Side-chain substitutions in a minibinder against a YhcH/YjgK/YiaL family protein

The starting design is a helical minibinder of 90 residues, set against a YhcH/YjgK/YiaL family protein from Eubacteriales. All structures and outcomes described here come from computation, not from experiment.

Target sequence: MIYDHRSNLLSYRGLSPLFDLALRYLEKTDLTTLEAGKYPIDGDSVFVLIQAPCTRSRTESRWESHQRYIDIQYLISGREQIGFQNTGLLTVEESYDTDRDIAFYRDNGQGFFVPMVPESFVVCFPQDAHMPLVCADTPEPIKKAVIKIKIPEGNS

Starting binder sequence: GKMEKVRRMVEELKKDKNRSEEELKEAAREMAKILAEDEDLSEEEINEGGKYLFYYYEYQKPRLSAKGLAEDFVHILRWFVREAKKKRAR

Modelled complex:
């Protein structure tokens, strides 16, 4: 996982061409001007979701992971806590759903939480179980961008 | 009230898995209109508010009850109205 501020976005270039495309999009685009929607950056290979979800307590939140896409989660406004731990430390609660690209895990009371403020971001790889949308104090709406970056199918 | 109307609308959406994305967006726009009927929003602003509800519904529908979704819709719409008023005040 990565947790950093937008001022360091381009220091993470070199992972893949699609990842670099996502980083340059975040660097060039004023996300505060975008309303809710799904915006293609490169077809279904790279796209951004603009959302204003509600945060919730940890007890109302779930551990999740993805297998086909890497997430860049970028906070536009508000405050959010995002939990992280390795998927290997968790018991699967709902098996991976290929249509939604998501698996859910039972909370084990573990993990570390990063404090999101505007212009902070995280990167979630497939091994990173994450618990997004945890409130900092009390539940409230936030505005965030989630960039999905397709992971190439493996070759033999 | 508004909450109960919206809760019932969410219940119907969760029951009918054959709705198109466009039908879901239209339902979300209608719920935004109900929740913001006293806020003097333009048709464009109601449409944008509805998009926030739609994308939240799509994300949370496997996780939350109709009651939980409707409660969150109230919070999201209140946030959206404040943001729309800030844009006007400039």
């Amino acid at each position: 996982m990565i947790y950093d501020h937008r001022s360091n976005l381009l220091s993470y270039r070199g992972l893949s061409p699609l990842f670099d495309l996502a980083l340059r999009y975040l660097e060039k685009t004023d996300l505060t001007t975008l309303e809710a929607g799904k915006y293609p950056i490169d077809g279904d290979s790279v796209f951004v979701l603009i959302q204003a979800p509600c945060t919730r307590s940890r007890t109302e939140s779930r551990w999740e992971s993805h297998q086909r896409y890497i997430d860049i989660q970028y906070l536009i406004s508000g405050r959010e806590q995002i939990g992280f731990q390795n998927t290997g430390l968790l018991t699967v609660e709902e098996s991976y759903d290929t249509d939604r690209d998501i698996a859910f895990y039972r909370d084990n009371g573990q993990g570390f939480f990063v404090p999101m403020v505007p212009e902070s971001f995280v990167v979630c790889f497939p091994q990173d179980a994450h618990m997004p949308l945890v409130c900092a104090d009390t539940p409230e709406p936030i505005k965030k961008a989630v960039i999905k970056i397709k992971i190439p199918e493996g070759n033999s | 009230g508004k909450m109960e109307k919206v809760r019932r609308m969410v219940e119907e959406l969760k029951k009918d898995k054959n709705r198109s994305e466009e039908e879901l967006k239209e339902a979300a726009r209608e719920m935004a209109k109900i929740l913001a009927e006293d806020e003097d929003l333009s048709e464009e602003e109601i449409n944008e508010g509805g998009k926030y509800l739609f994308y939240y519904y799509e994300y949370q529908k496997p996780r939350l009850s109709a009651k939980g979704l409707a409660e969150d819709f109230v919070h999201i719409l209140r946030w959206f109205v404040r943001e729309a008023k800030k844009k006007r005040a400039r």

The binder presents its third and fourth helices and their connecting loop to a surface made mostly of target loops. On helix 3, Tyr52, Tyr55, Tyr56 and Tyr59 cover the target's Glu35 to Lys38, Gln51 to Pro53, and Leu133. In the binder's loop, Arg63 forms a salt bridge with target Glu64. On helix 4, Asp72 pairs with target Arg56, while His75, Ile76 and Trp79 lie around target Cys54 and Pro141. The binder's Glu48 and Lys87 both approach target Glu35.

Each candidate alters the working design, meaning the best binder so far, and is compared with it.

1. The His75 to Met variant is predicted to bind about as well as the working design, which stays unchanged. On helix 4, the histidine rests against target Pro141, and the flexible, nonpolar methionine reaches target Cys54 as well. Binder Tyr56 also gains contact with that cysteine, while binder Pro62 leaves target Arg100. An added contact need not bring a net gain.

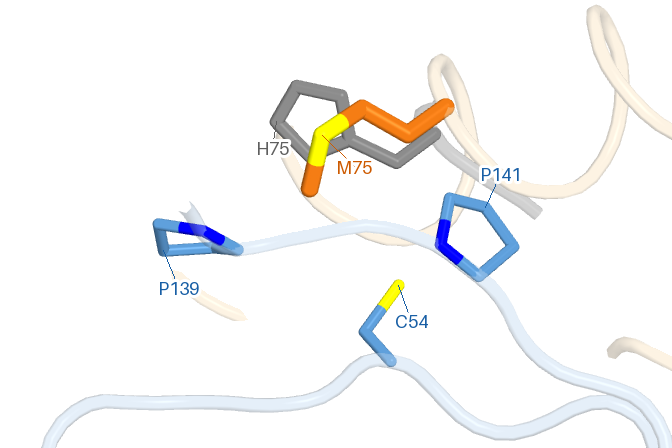
His75 to Met near target Cys54, Pro139 and Pro141, with the old side chain gray, the new one orange and target residues blue. Only one of the repeated predictions is pictured each time, with dashes for its possible hydrogen bonds; the description keeps to bonds found in a majority of the models.

2. Introducing Tyr56 to Phe greatly decreases the binder's predicted affinity. This helix 3 tyrosine lies against target Pro53, and with phenylalanine the binder cannot be placed reliably. Only the hydroxyl is removed, so it appears to matter, although the proline contact does not explain why.

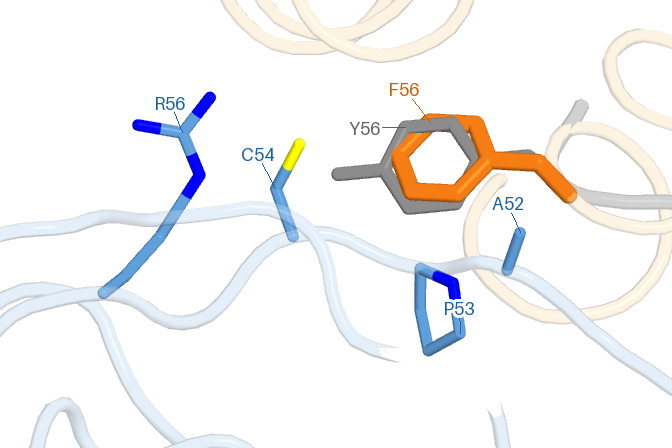
Tyr56 to Phe, with target Ala52, Pro53, Cys54 and Arg56.

3. Introducing Lys51 to Leu together with Phe73 to Ile sharply lowers the computed affinity. Lys51, on helix 3, only grazes target Ala36, and Phe73, on helix 4, has no lasting target contact, yet the variant has no dependable binding arrangement. The binder's own packing may suffer, but this candidate cannot separate the two substitutions.

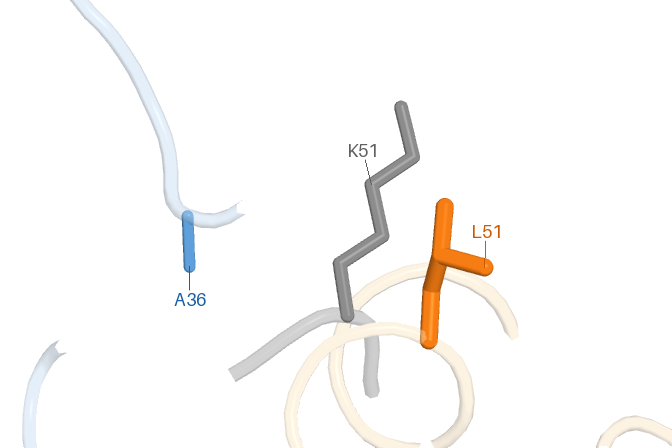
Lys51 to Leu, one of the paired substitutions, beside target Ala36.

4. The Lys51 to Leu variant, with no other change, is expected to lose affinity. Its placement is again uncertain, which the lysine's faint contact with target Ala36 does little to explain. The loss is smaller than in candidate 3, suggesting that replacing binder Phe73 does additional harm there.

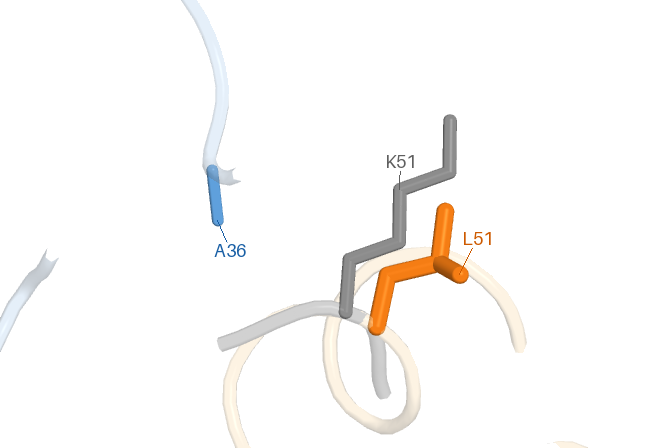
Lys51 to Leu beside target Ala36.

5. Carrying Tyr52 to Arg and Tyr55 to Ile, the binder is predicted to bind worse than the working design. Arg52 trades a hydrogen bond to target Glu35 for a salt bridge but gives up target Gln51 and Ala52. Ile55 cannot make the tyrosine's hydrogen bond to the backbone of target Lys38. The binder shifts, and helix 4 loses contacts with target Cys54 and Pro141. The new charge pair apparently cannot replace what the rings provide.

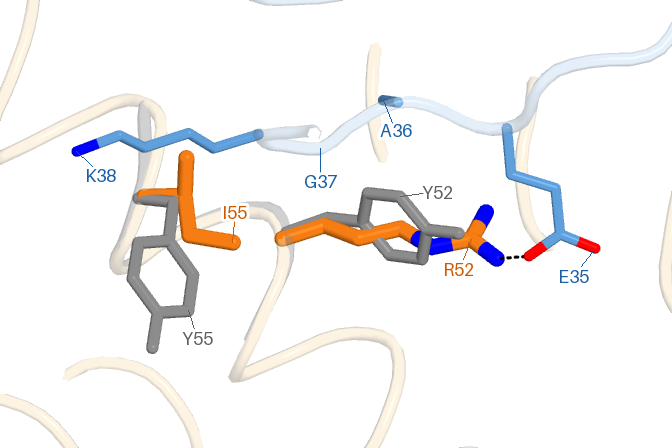
Tyr52 to Arg and Tyr55 to Ile by target Glu35 through Lys38, with the old binder laid onto the new pose.

6. The variant with Ile76 to Met and Trp79 to Tyr is judged far worse in predicted binding. On helix 4, Ile76 touches target Cys54, and Trp79 spans target Ala52, Pro141 and Lys143. No reliable pose remains after the change. A smaller ring and a more flexible neighbour may fit this patch poorly, though either could be responsible.

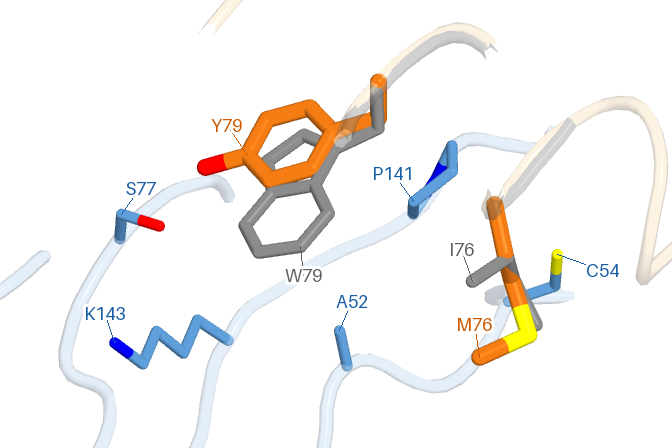
Ile76 to Met and Trp79 to Tyr, laid onto the earlier pose, with target Ala52, Cys54, Pro141 and Lys143.

7. Introducing Tyr56 to Val and Arg63 to Trp greatly decreases the modelled affinity. Valine removes the ring beside target Pro53, and tryptophan cannot reproduce the loop arginine's salt bridge to target Glu64. Either loss could matter, and the variant's position is too uncertain to describe new contacts.

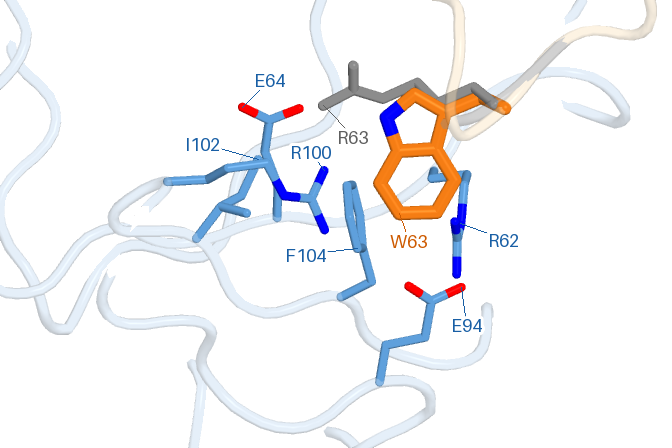
Arg63 to Trp, laid onto the earlier pose, near target Arg62, Glu64, Arg100 and Phe104.

8. Introducing Gly68 to Gln and His75 to Met greatly raises the predicted affinity. On helix 4, glycine makes no consistent target contact, whereas glutamine is long enough to lie against target Arg56. Met75 again adds target Cys54 to its contact with Pro141. Since methionine alone makes little difference, the gain appears to need Gln68, by itself or in cooperation with Met75. Both enter the working design.

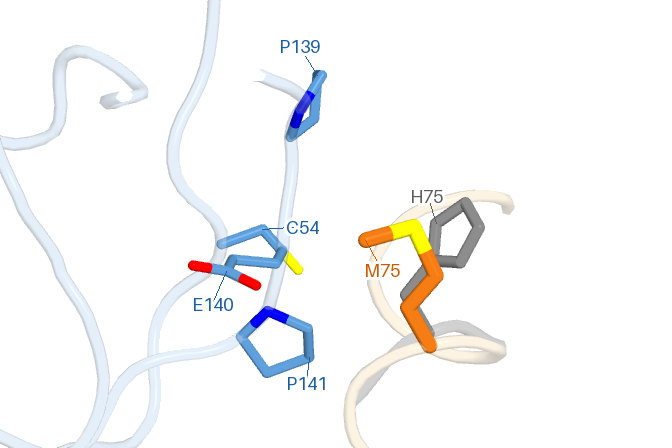
His75 to Met, with target Cys54, Pro139, Glu140 and Pro141.

9. The Leu64 to Met variant is expected to lose affinity. Both side chains reach from the binder's loop to target Arg56, so the contacts do not explain the difference. Branched leucine may simply pay less than flexible methionine for being held still.

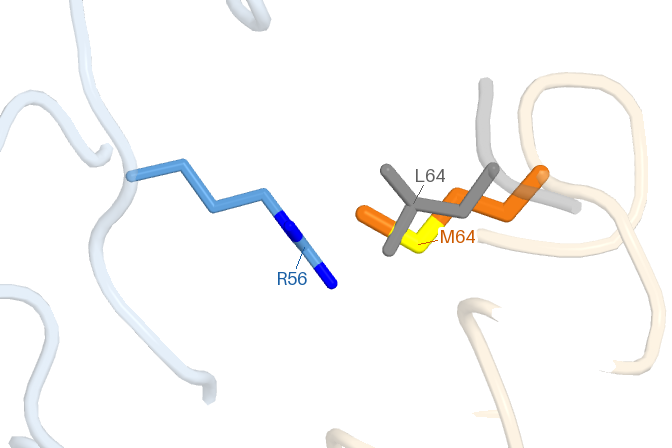
Leu64 to Met beside target Arg56.

10. Carrying Gln68 to Lys, the binder is modelled as binding worse. Lysine forms a salt bridge with target Glu60 but abandons target Arg56. Farther away, target Glu35 gains binder Lys51 as a partner while losing its bonds to binder Tyr52 and Lys87, and binder Tyr59 leaves target Leu133. These losses seem to outweigh the new charge pairs.

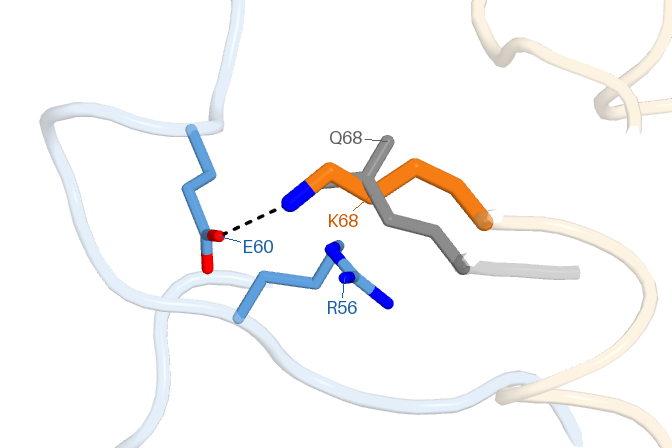
Gln68 to Lys, with target Arg56 and Glu60.

11. The Glu48 to Ile variant is judged better in predicted binding. On helix 3, the glutamate holds a negative charge close to that of target Glu35. Isoleucine keeps the contact without the charge, so relief of repulsion is the likely reason. Ile48 joins Gln68 and Met75 in the working design.

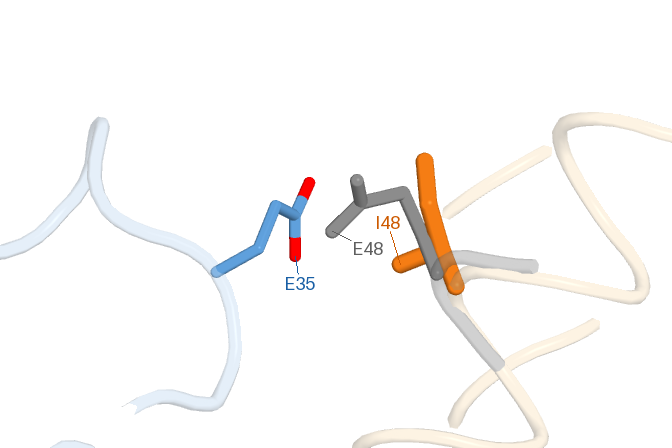
Glu48 to Ile beside target Glu35.

12. Introducing Pro62 to Tyr leaves the computed affinity about unchanged. In the current working design, this loop proline touches target Phe104, and its backbone hydrogen-bonds to target Arg62. Tyrosine lies against target Arg100 instead. The exchange looks roughly even, and the proline stays.

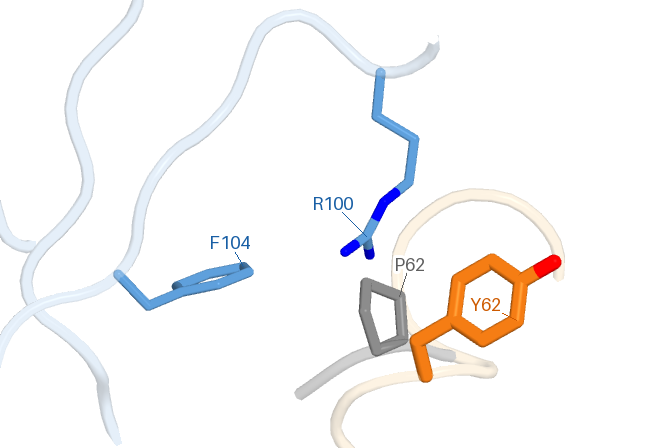
Pro62 to Tyr, with target Arg100 and Phe104.

13. Introducing Gln60 to Met and Arg78 to Lys lowers the predicted affinity. On helix 3, Met60 settles against target Leu133, which glutamine only brushes. Position 78, on helix 4, has no lasting target contact either way. Binder Arg63 loses contact with target Arg62, however, and binder Gln68 loses the hydrogen bond it now makes to target Glu60. These losses may explain the result, but cannot be assigned to either substitution.

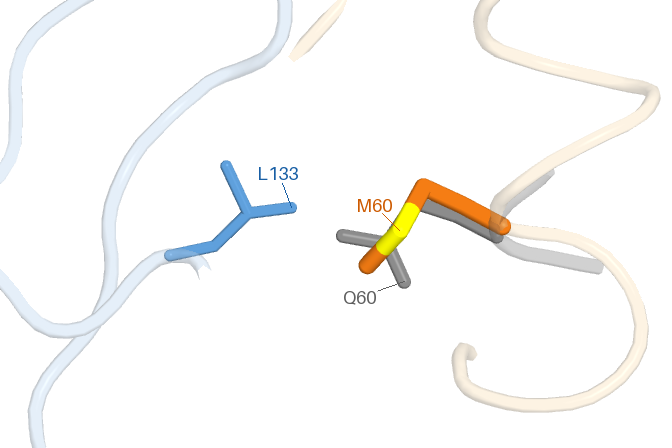
Gln60 to Met beside target Leu133.

14. The Tyr55 to Phe variant is expected to lose affinity. Both rings cover target Ala36 and Gly37, and binder Tyr52 even gains a hydrogen bond to that alanine's backbone. The hydroxyl of Tyr55 seems useful, but its initial bond to target Lys38 is no longer seen in the working design, so the cause remains unclear.

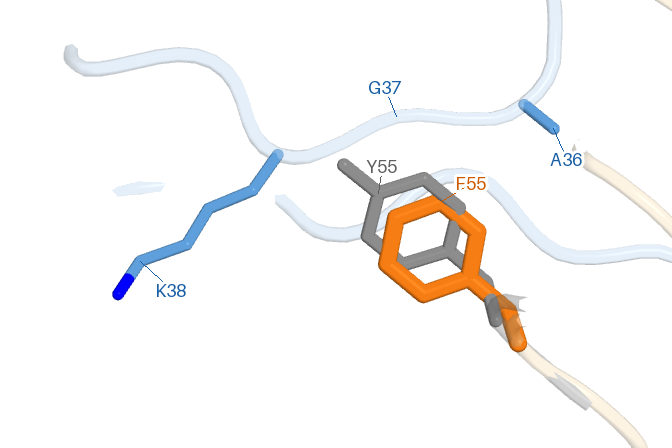
Tyr55 to Phe, with target Ala36, Gly37 and Lys38.

15. Carrying Tyr59 to Arg and Leu64 to Trp, the binder is predicted to bind far worse. Arg59 exchanges a nonpolar contact with target Leu133 for a salt bridge to target Glu64. Trp64 keeps target Arg56 and extends to target Glu60, which loses its hydrogen bond to binder Gln68. Target Glu35 also loses its bonds to binder Tyr52 and Lys87 and sits near the like charge of binder Glu44. Together, the substitutions seem to unsettle distant parts of the interface.

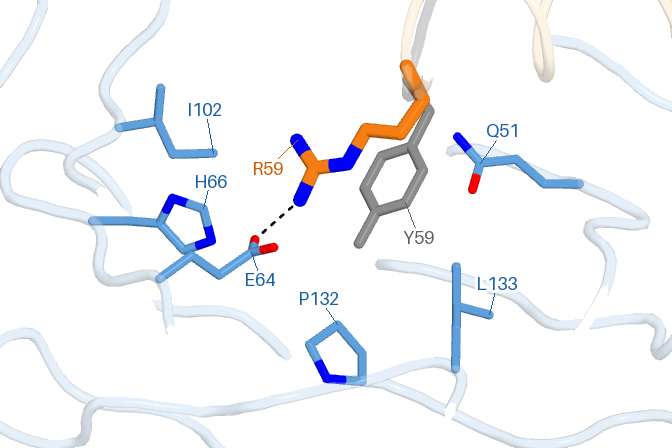
Tyr59 to Arg, with target residues including Gln51, Glu64 and Leu133.

16. The variant with Lys51 to Arg and Gln60 to Tyr is judged worse in modelled binding. Both helix 3 positions start with only glancing contacts. Arg51 now hydrogen-bonds to target Tyr39 and the backbone of target Ala36, while Tyr60 meets target Pro53 and Leu133. Among other rearrangements, binder Tyr52, Tyr59 and Gln68 lose target Gln51, Leu133 and Arg56, respectively. The larger side chains may gain their contacts at the expense of more useful ones.

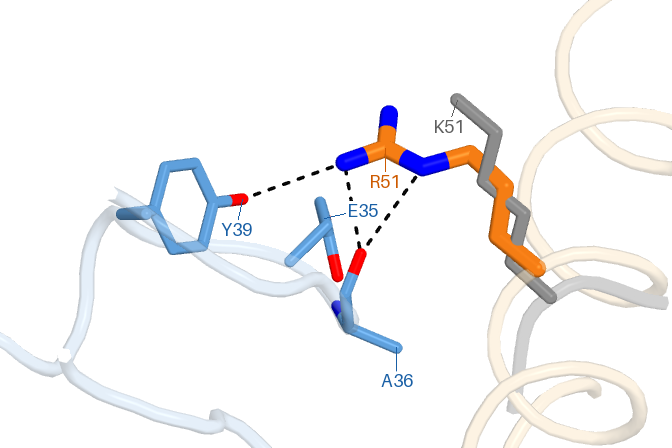
Lys51 to Arg, with target Glu35, Ala36 and Tyr39.

17. Introducing Tyr52 to Phe and Gln68 to Arg greatly decreases the predicted affinity. Phe52 keeps the ring contacts but cannot hydrogen-bond to target Glu35. Arg68 turns a hydrogen bond with target Glu60 into a salt bridge and leaves target Arg56. This echoes candidate 10 and suggests that a positive charge fits poorly beside that arginine, although the missing hydroxyl may also contribute.

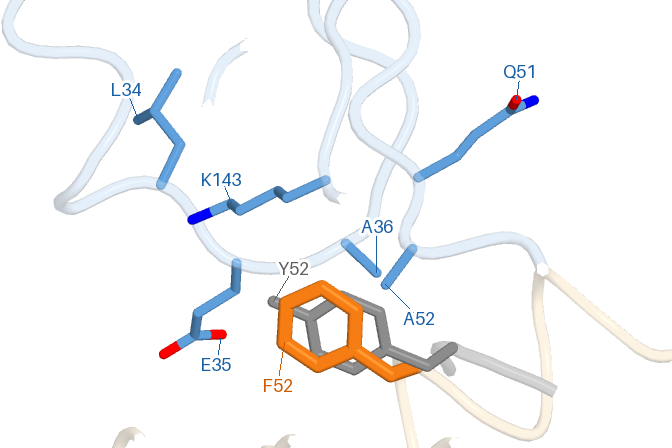
Tyr52 to Phe, with target residues including Glu35, Ala36, Gln51 and Ala52.

18. Introducing Met75 to Phe sharply lowers the computed affinity. Phenylalanine keeps methionine's contacts with target Cys54 and Pro141 and adds target Pro139 and Glu140, while binder Gln68 loses its hydrogen bond to target Glu60. Since the smaller histidine ring is tolerated in the starting design, the difficulty may be phenylalanine's greater rigid bulk.

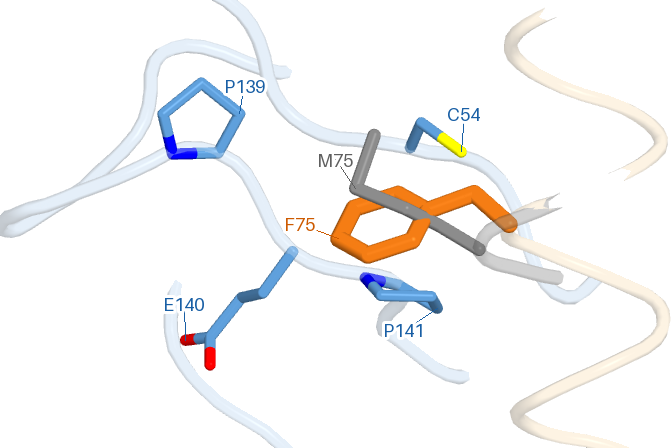
Met75 to Phe, with target Cys54, Pro139, Glu140 and Pro141.

The best design overall is candidate 11, which carries Glu48 to Ile, Gly68 to Gln and His75 to Met. It is predicted to bind far better than the starting design, and its interface is modelled with confidence.

Final binder sequence: GKMEKVRRMVEELKKDKNRSEEELKEAAREMAKILAEDEDLSEEEINIGGKYLFYYYEYQKPRLSAKQLAEDFVMILRWFVREAKKKRAR

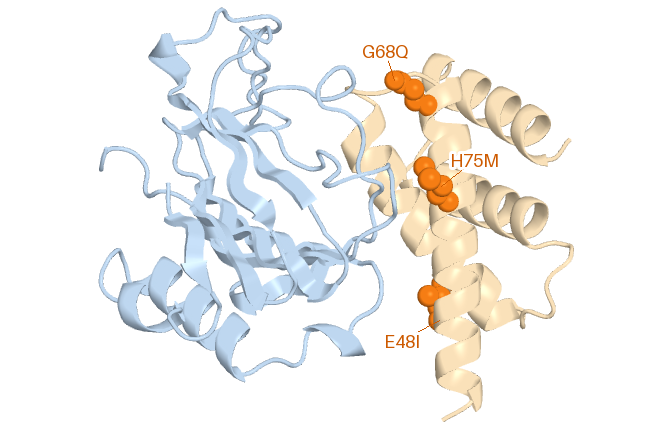
The final complex, with the target pale blue, the binder pale orange and the side chains that differ from the start as orange spheres.

On the binder's helix 3, the predictions favor tyrosines at 52, 55, 56 and 59. The evidence is clearest at 55 and 56, where even phenylalanine does worse, while 52 and 59 are changed only in pairs. Near target Glu35, they favor uncharged isoleucine over glutamate at binder position 48, with binder Tyr52 and Lys87 supplying the polar partners.

In the binder's loop and helix 4, they favor Leu64 against target Arg56 and a neutral, polar Gln68 that reaches both that arginine and target Glu60. Binder Glu71 and Asp72 complement the arginine's charge, though neither is tested. Binder Arg63 pairs with target Glu64, and binder Met75, Ile76 and Trp79 give nonpolar cover around target Cys54 and Pro141, with the support for 63, 76 and 79 coming from paired changes. Binder position 62 accepts proline or tyrosine.

The predictions disfavor a positive charge at binder position 68, phenylalanine at 75, methionine at 64 and leucine at 51. More generally, they favor filling an unused position and removing a like charge over adding salt bridges or bulk at the cost of existing contacts.